Designing a minibinder against archease

The target is archease from Thermodesulfobacteriota, or possibly one domain of it. The site is a helical surface that mixes hydrophobic and charged side chains.

Target sequence: MNRELYRYNFDSKVPIRDIEESLLLAVLAAESLHGRSLVRLDASFCLDSHKRSCVVDAATEVGRAIARIFTGFLTREFGEEAFQVERVGDGPVIGPELKATGAA

The starting design is a 90-residue minibinder: PPNLKAEDVDKLAGGTVPEFTKVVRRQIAVLAELAKRKGNSEAYEIALILKATLELFVAESSSMSDEDRIRVKKALLKQILAVREEVEAQ

Structure prediction before any mutation:
């Protein structure tokens, strides 16, 4: 099983609230494409407002959809220079530190 | 029909779901036709995704918090504006 995590780091000029809005929309878009049940089973993401970072698990089809859609939304709204994204690949992930933070 | 403007975002996001939906459905339809006319398949696919997302939002909005409804509405409006700007610059 390939572990693929997308880690986003956001420039200080991007309001965390706007990032939350874009992530929520990306999750909803993934639900419209794959169904609510599959997204709830497979999606894993965590937005950390203090670190100004977001991690999205892209190892599943649903997770890849969320990451792709979210990246597109961020790029269109803020520009490519407003964030960095890296794929954190095949290394082990220590502990279950990913949590879903959207939808509340 | 009047084009959506950035200054309209807060007003529409603060309004009712039916009022928001009426405007946004039309704006997405206009965007999809513009993208098709310009031969911009990427923008066309985004418009279809935004349409499907809108319809799911409408179906589920009553189970969302007021805050989440506003957040989704704002995000939809901003993406429509951003995609339209890209297609029109073509």
């Amino acid at each position: 099983m390939n572990r693929e995590l997308y880690r986003y780091n956001f420039d200080s000029k991007v309001p965390i609230r706007d990032i939350e809005e874009s992530l929520l929309l990306a999750v909803l878009a993934a639900e419209s494409l794959h169904g609510r049940s599959l997204v709830r089973l497979d999606a894993s993401f965590c937005l950390d407002s203090h670190k100004r970072s977001c991690v999205v698990d892209a190892a599943t089809e649903v997770g890849r959809a969320i990451a792709r859609i979210f990246t597109g939304f961020l790029t269109r709204e803020f520009g490519e220079e407003a964030f960095q994204v890296e794929r954190v690949g095949d290394g082990p992930v220590i502990g279950p530190e990913l949590k879903a933070t959207g939808a509340a | 029909p009047p084009n959506l403007k950035a200054e309209d975002v807060d007003k529409l996001a603060g309004g009712t779901v039916p009022e928001f939906t009426k405007v946004v459905r039309r704006q997405i339809a206009v965007l999809a036709e513009l993208a098709k006319r310009k031969g911009n398949s990427e923008a066309y696919e985004i418009a279809l995704i935004l349409k499907a997302t809108l319809e799911l939002f409408v179906a589920e909005s009553s189970s969302m918090s007021d805050e989440d409804r506003i957040r989704v509405k704002k995000a939809l409006l901003k993406q429509i504006l951003a995609v339209r700007e890209e297609v029109e610059a073509q």

The binder's third and fourth helices face target residues Leu24, Leu25, Leu28, Ala29 and Phe73, with Arg17, Asp18, Glu20, Glu21, Glu31, Arg36, Arg76 and Glu77 among their charged neighbours. All structures and outcomes here are computer predictions, and none has been measured. Every mutation is in the binder, and each mutant is built on and compared with the running best, initially the starting design.

1. Are phenylalanine in place of Leu50, isoleucine in place of Ser65 and tyrosine in place of Ala75 likely to strengthen binding? Leu50 rests on target Phe73, Ala75 meets target Glu21 and Leu25, and Ser65 lies in a loop without lasting target contact. No, they probably weaken it greatly. No reliable complex emerges. Larger side chains at 50 and 75 may crowd the interface, though no single mutation can be blamed.

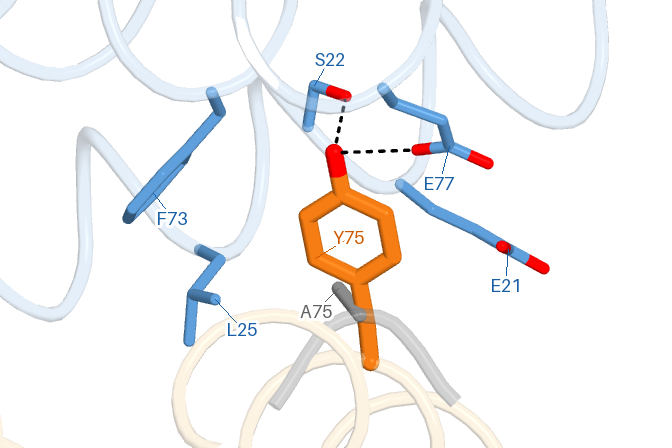
Tyrosine in place of Ala75 beside target Glu21, Ser22, Leu25, Phe73 and Glu77, with the old side chain gray, the new one orange and target residues blue. Throughout, dashed lines are the polar contacts of just the one model drawn; a bond that most other predictions lack is treated as absent in the text.

2. What binding outcome is expected from alanine in place of Arg26, a second-helix residue with no consistent target contact? Binding likely improves, and this mutant becomes the running best. Ala26 also stays clear of the target, while binder Thr53 gains contact with target Leu25. The effect may be indirect, perhaps through how the helices settle.

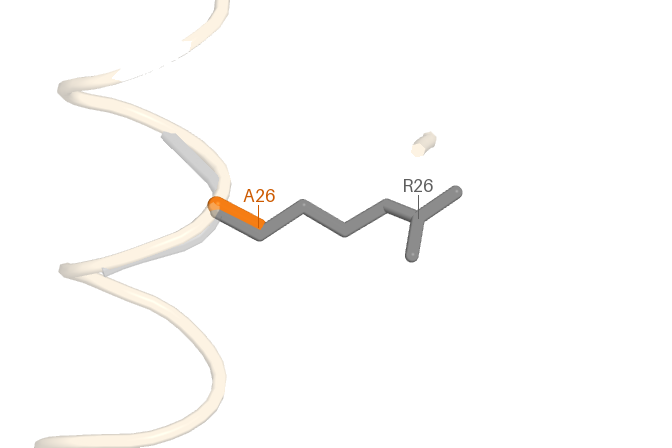
Alanine in place of Arg26, with no target residue near enough to draw.

3. Which way would binding move with tyrosine in place of Glu42, methionine in place of Leu56 and asparagine in place of Lys78? Glu42 grazes target Arg76, Leu56 lies against target Leu28, Glu31 and Ser32, and Lys78 forms salt bridges with target Asp18 and Glu21. Sharply downward, most likely. The binder cannot be placed with confidence. Losing lysine's positive charge beside an acidic patch is one plausible cause.

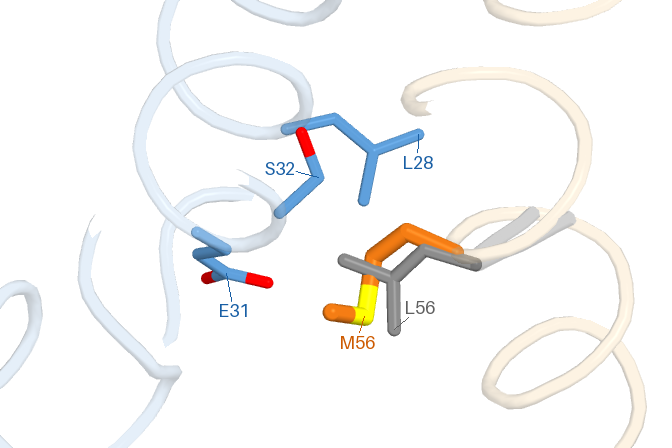
Methionine in place of Leu56, with target Leu28, Glu31 and Ser32.

4. Where does a mutant with methionine in place of Phe57, which only brushes target Leu28, land relative to the running best? Below it, in the prediction. Met57 brushes Leu28 too. Binder Val83 gains contact with target Arg76, but binder Thr53 loses target Leu25. The rigid ring may support the surrounding packing better than a flexible chain does.

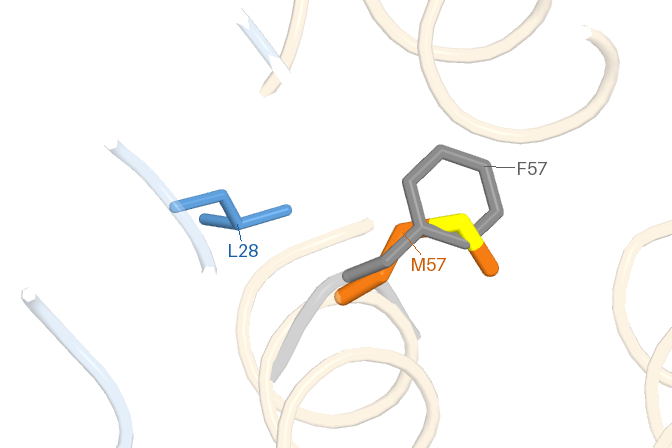
Methionine in place of Phe57, with target Leu28.

5. Does binding survive threonine in place of Leu50, isoleucine in place of Thr53 and leucine in place of Phe57? The original residues meet the target's hydrophobic patch: Leu50 at Phe73, Thr53 at Leu25, Leu28 and Ala29, and Phe57 lightly at Leu28. No, it is predicted to weaken severely. No dependable binding arrangement appears. Reshaping so much of one helix face probably spoils its fit.

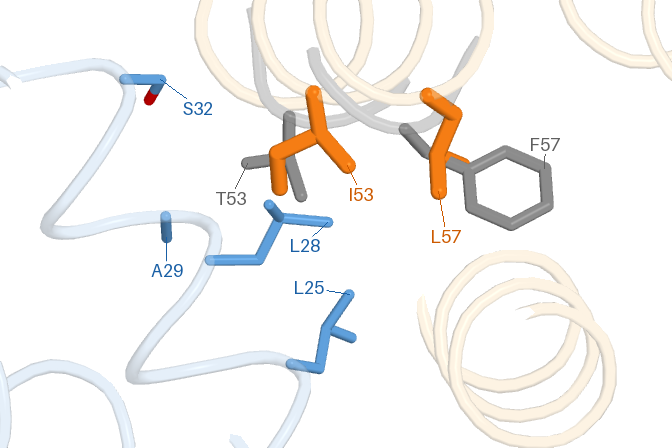
Isoleucine in place of Thr53 and leucine in place of Phe57, with target Leu25, Leu28, Ala29 and Ser32.

6. What happens to binding with arginine in place of Lys74, a fourth-helix residue lying against target Glu21? It probably improves greatly, making this the running best. Arg74 forms salt bridges with target Asp18 and Glu21 and leans on target Arg17. Its longer reach and broad charged tip seem to engage the acids well enough to outweigh the nearby positive charge.

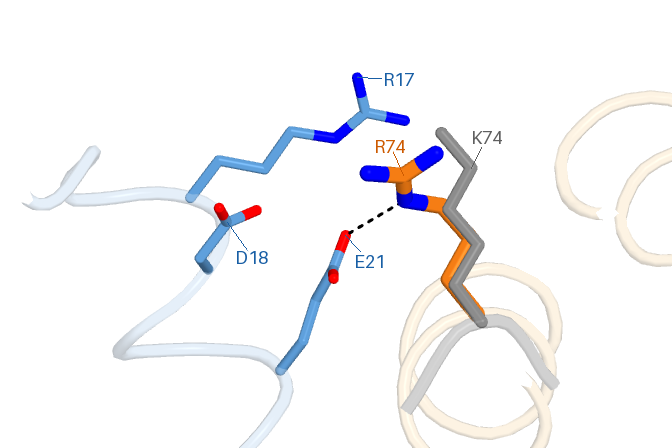
Arginine in place of Lys74, with target Arg17, Asp18 and Glu21.

7. Is histidine in place of Phe57, at the edge of target Leu28, likely to strengthen binding? No, it probably weakens it. His57 keeps the same light touch, so contacts do not explain the loss. Taken with the methionine result, this suggests a preference for a large, nonpolar ring.

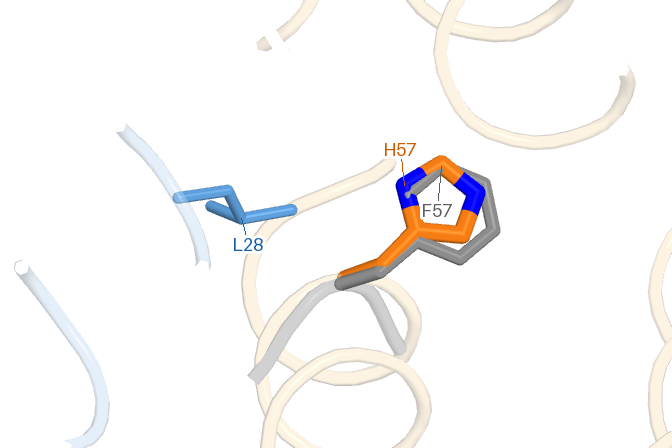
Histidine in place of Phe57, with target Leu28.

8. What is expected from glutamine in place of Ile46, leucine in place of Ile49 and threonine in place of Val83? Ile46 rests on target Arg76, Ile49 skims target Ala29, and Val83 skims Arg76. Binding likely improves, and all three mutations enter the running best. Gln46 lies against target Phe73 and Arg76, hydrogen bonding to the latter. Leu49 nestles among target Ala29, Leu33, Ile69 and Phe73, while Thr83 remains peripheral. Better hydrophobic filling and the hydrogen bond could both contribute.

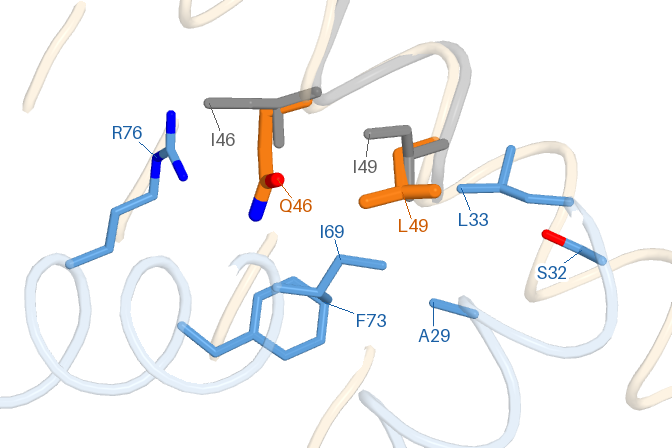
Leucine in place of Ile49 and glutamine in place of Ile46, with target Ala29, Ser32, Leu33, Ile69, Phe73 and Arg76.

9. Which way would binding move with phenylalanine in place of Asp68, asparagine in place of Lys78 and tyrosine in place of Ala82? Asp68 touches target Leu24, Lys78 pairs with target Asp18, Glu21 and Glu77, and Ala82 touches target Arg76. Far downward, most likely. Phe68 keeps Leu24, but Asn78 loses the salt bridges, Tyr82 meets Glu77 instead of Arg76, and binder Gln46 loses its hydrogen bond. Lost charge pairing and added bulk are both suspects.

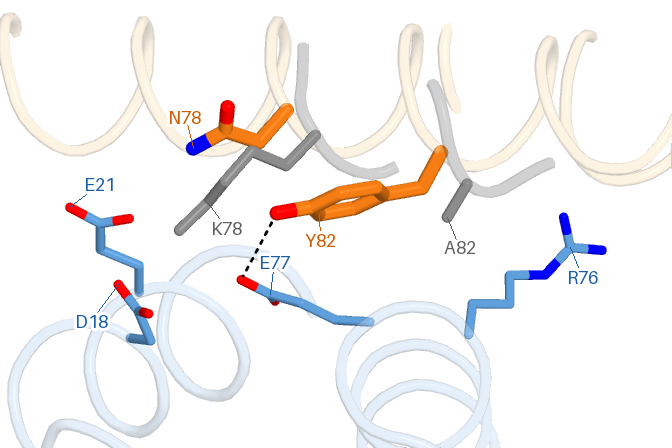
Asparagine in place of Lys78 and tyrosine in place of Ala82, with target Asp18, Glu21, Arg76 and Glu77.

10. Where does the design land with serine in place of Glu7, a first-helix residue that makes no regular target contact? On par with the running best, by prediction, so the mutation is not kept. Ser7 is also off the interface, which probably explains the indifference.

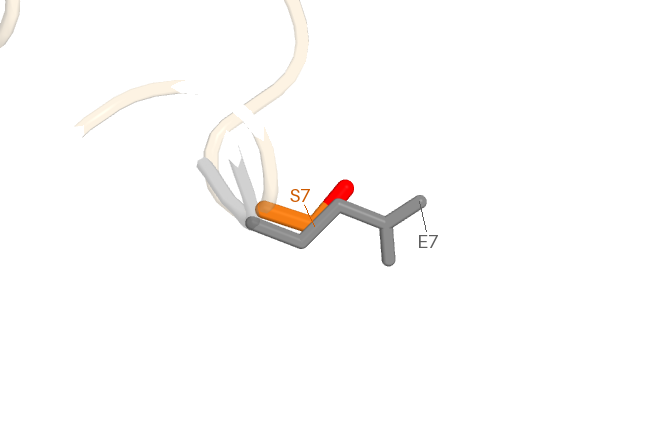
Serine in place of Glu7, with no target residue close enough to show.

11. Does binding survive proline in place of Ala52, which grazes target Ser32 from the third helix? Yes, it is predicted to stay about level, and the running best stands. Pro52 still grazes Ser32, although binder Thr53 loses target Leu25 and binder Met64 loses target Leu28. Proline usually strains a helix, so this tolerance deserves caution.

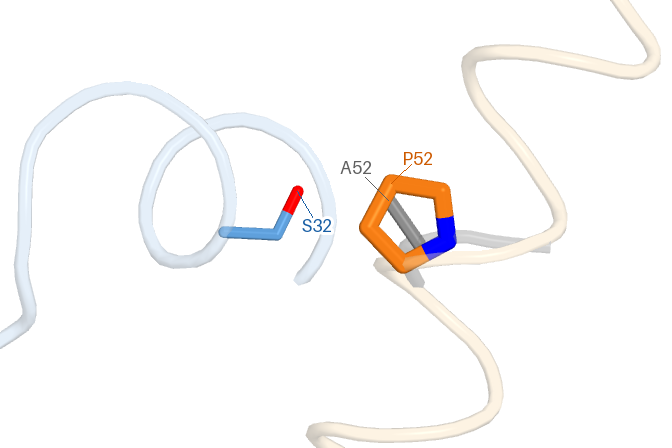
Proline in place of Ala52, with target Ser32.

12. What happens with aspartate in place of Glu42, asparagine in place of Leu50 and leucine in place of Ala82? Glu42 brushes target Arg76, Leu50 covers target Phe73, and Ala82 sits against Arg76. Binding probably deteriorates. Leu82 touches target Arg76 and Glu77, and binder Gln79 gains a hydrogen bond to Arg76, but Asp42 and Asn50 fall out of contact. Binder Gln46 and Leu49 also lose Phe73, so uncovering that ring may be the main cost.

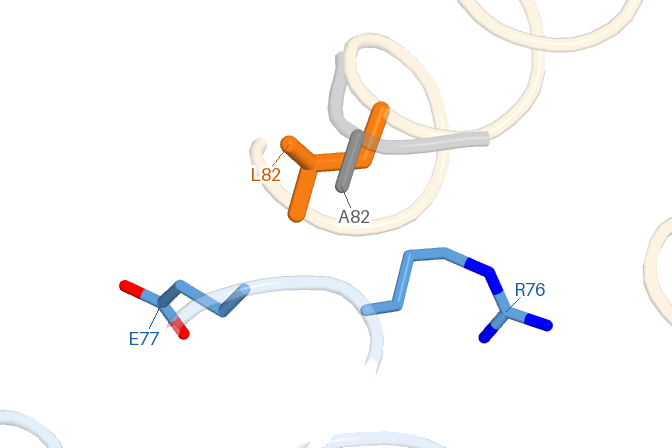
Leucine in place of Ala82, with target Arg76 and Glu77.

13. Are phenylalanine in place of Gln46, threonine in place of Ala52 and tryptophan in place of Thr53 likely to strengthen binding? On the target, Gln46 engages Phe73 and Arg76, Ala52 skims Ser32, and Thr53 meets Leu25, Leu28 and Ala29. No, they are probably neutral and are not kept. Phe46 retains its neighbours without the hydrogen bond, and Thr52 still skims Ser32. Trp53 lies on target Ala29 and Phe73, while binder Leu49 loses target Ala29, Leu33 and Ile69. New aromatic contact may simply offset what is lost.

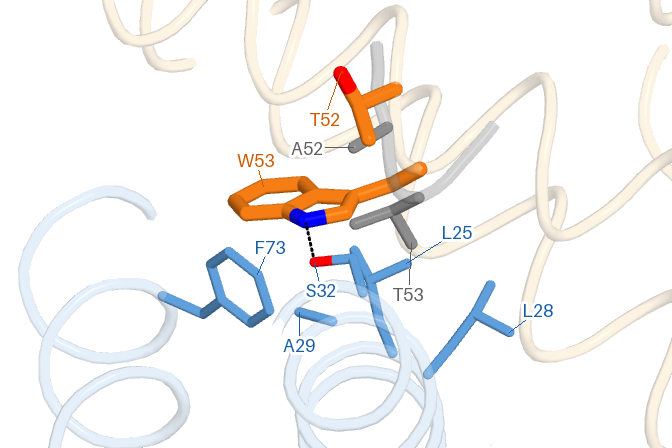
Tryptophan in place of Thr53 and threonine in place of Ala52, with target Leu25, Leu28, Ala29, Ser32 and Phe73.

14. What is expected from glutamine in place of Glu45, isoleucine in place of Leu49 and lysine in place of Arg74? Glu45 has no stable target contact, Leu49 fills the space by target Ala29, Leu33, Ile69 and Phe73, and Arg74 pairs with target Asp18 and Glu21. Binding is likely impaired. Gln45 stays uninvolved, Ile49 only skims Ala29 and Phe73, and Lys74 loses the salt bridges. Mutant 6 implicates the lysine, and poorer filling at 49 may add to the loss.

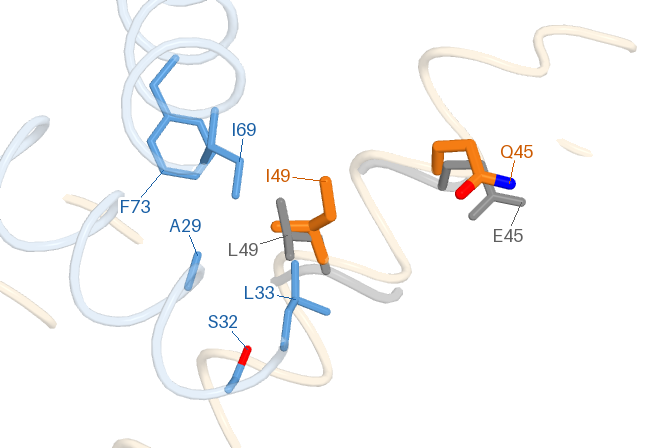
Isoleucine in place of Leu49 and glutamine in place of Glu45, with target Ala29, Ser32, Leu33, Ile69 and Phe73.

15. Which way would binding move with isoleucine in place of Glu42, phenylalanine in place of Gln46 and leucine in place of Ala75? Glu42 grazes target Arg76, Gln46 contacts target Phe73 and Arg76, and Ala75 sits against target Glu21 and Leu25. Steeply downward, most likely. The modelled complex becomes unreliable. Phe46 was tolerated in mutant 13, and mutant 1 also enlarged Ala75, so crowding at 75 is plausible, though Ile42 could contribute.

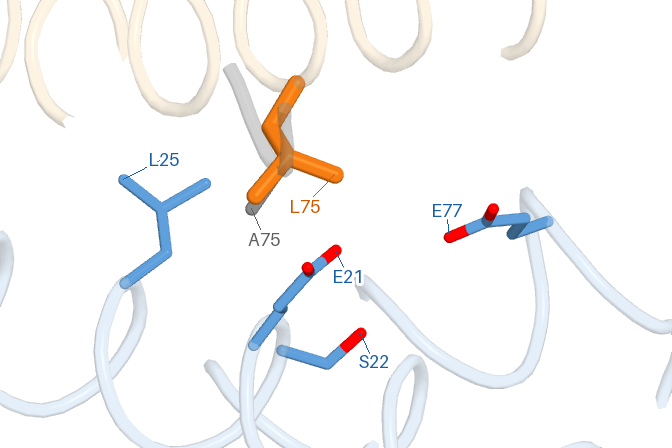
Leucine in place of Ala75, with target Glu21, Ser22, Leu25 and Glu77.

16. Where does the design land with arginine in place of Lys78, the partner of target Asp18, Glu21 and Glu77? About level with the running best in the prediction, so lysine stays. Arg78 preserves those salt bridges and adds a hydrogen bond to the backbone of Asp18. Either positive side chain seems to serve here.

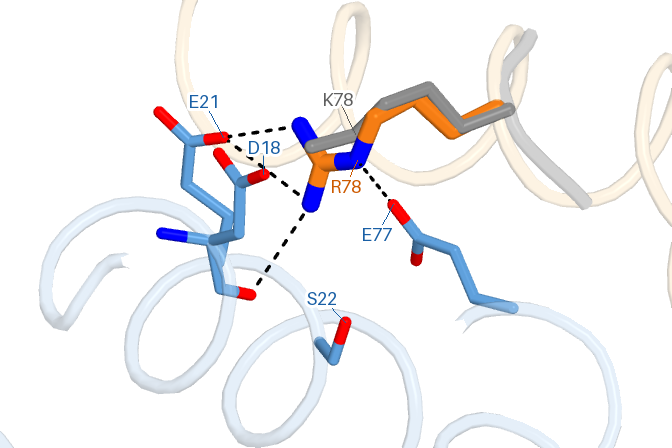
Arginine in place of Lys78, with target Asp18, Glu21, Ser22 and Glu77.

17. Does binding survive aspartate in place of Glu86, which forms a salt bridge with target Arg76? Yes, it is predicted to remain about the same, and glutamate stays. The shorter Asp86 hardly reaches Arg76. This peripheral bridge apparently adds little, perhaps because it is exposed to water.

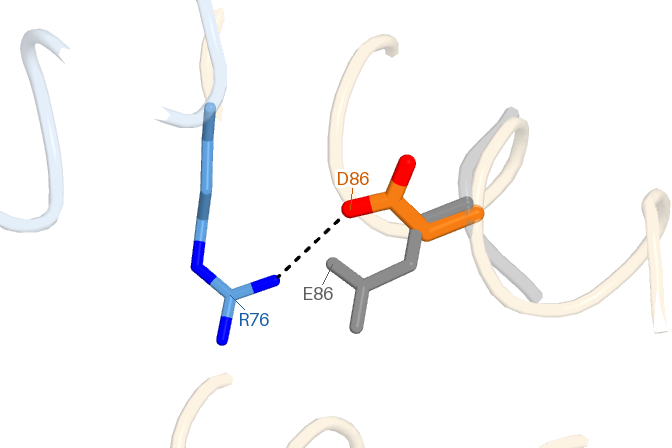
Aspartate in place of Glu86, with target Arg76.

18. What happens with tyrosine in place of Leu49, which sits among target Ala29, Leu33, Ile69 and Phe73? Binding probably deteriorates sharply. Tyr49 keeps Leu33 and Ile69 and hydrogen bonds to target Arg68, but gives up Ala29 and Phe73. Binder Gln46 also loses its hydrogen bond to target Arg76. The ring seems too long to seat where leucine does.

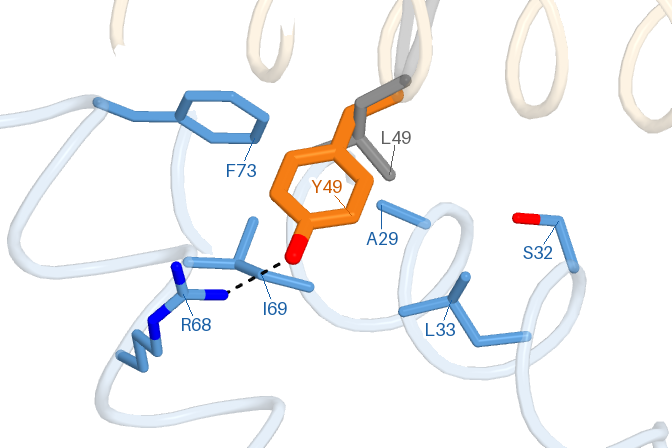
Tyrosine in place of Leu49, with target Ala29, Ser32, Leu33, Arg68, Ile69 and Phe73.

19. Are lysine in place of Ala52, lysine in place of Thr83 and aspartate in place of Glu86 likely to strengthen binding? Ala52 brushes target Ser32, Thr83 brushes target Arg76, and Glu86 pairs with that arginine. No, they probably weaken it. Lys52 grazes target Ser32 and Leu33, Lys83 presses a positive charge against Arg76, and Asp86 loses contact. Binder Glu42 gains a salt bridge to Arg76, but binder Gln46 and Leu49 lose target Phe73. Since Asp86 alone was neutral, repulsion from Lys83 is a reasonable suspect.

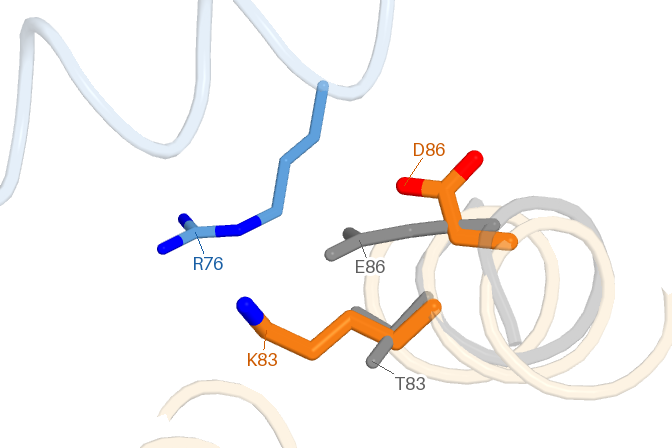
Lysine in place of Thr83 and aspartate in place of Glu86, with target Arg76.

The best design overall is mutant 8, which carries Ala26, Gln46, Leu49, Arg74 and Thr83. Its interface is modelled with confidence, and it is predicted to bind far better than the starting design.

Final sequence: PPNLKAEDVDKLAGGTVPEFTKVVRAQIAVLAELAKRKGNSEAYEQALLLKATLELFVAESSSMSDEDRIRVKRALLKQILATREEVEAQ

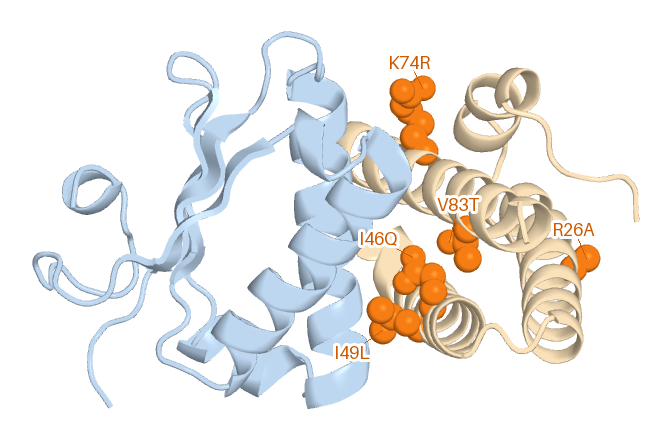
The final complex, with the target pale blue, the binder pale orange and side chains that differ from the start as orange spheres.

The predictions favor a binder that covers this target's hydrophobic patch closely and brings positive charge to its acids. Arginine at binder position 74, reaching target Asp18 and Glu21, is the clearest single gain. Lysine or arginine at 78 serves the same acids and target Glu77. Binder Arg71 and Glu60 add salt bridges to target Glu20 and Arg36, though neither was varied.

On the hydrophobic patch, the predictions favor leucine at binder position 49, among target Ala29, Leu33, Ile69 and Phe73, and phenylalanine at 57, beside target Leu28. Binder Thr53, Leu56, Met64, Val72 and Leu76 complete the cover over the target's leucines. Binder Gln46, Leu50 and Gln79 surround target Phe73, with Gln46 also hydrogen bonding to target Arg76. Away from the interface, alanine is preferred to arginine at 26.

The predictions argue against tyrosine at binder position 49 and methionine or histidine at 57. More tentatively, because these mutations came only in combination, they discourage enlarging Ala75 or Ala82, replacing Leu50 or Glu42, removing the charge at 78, and placing lysine at 83 beside target Arg76.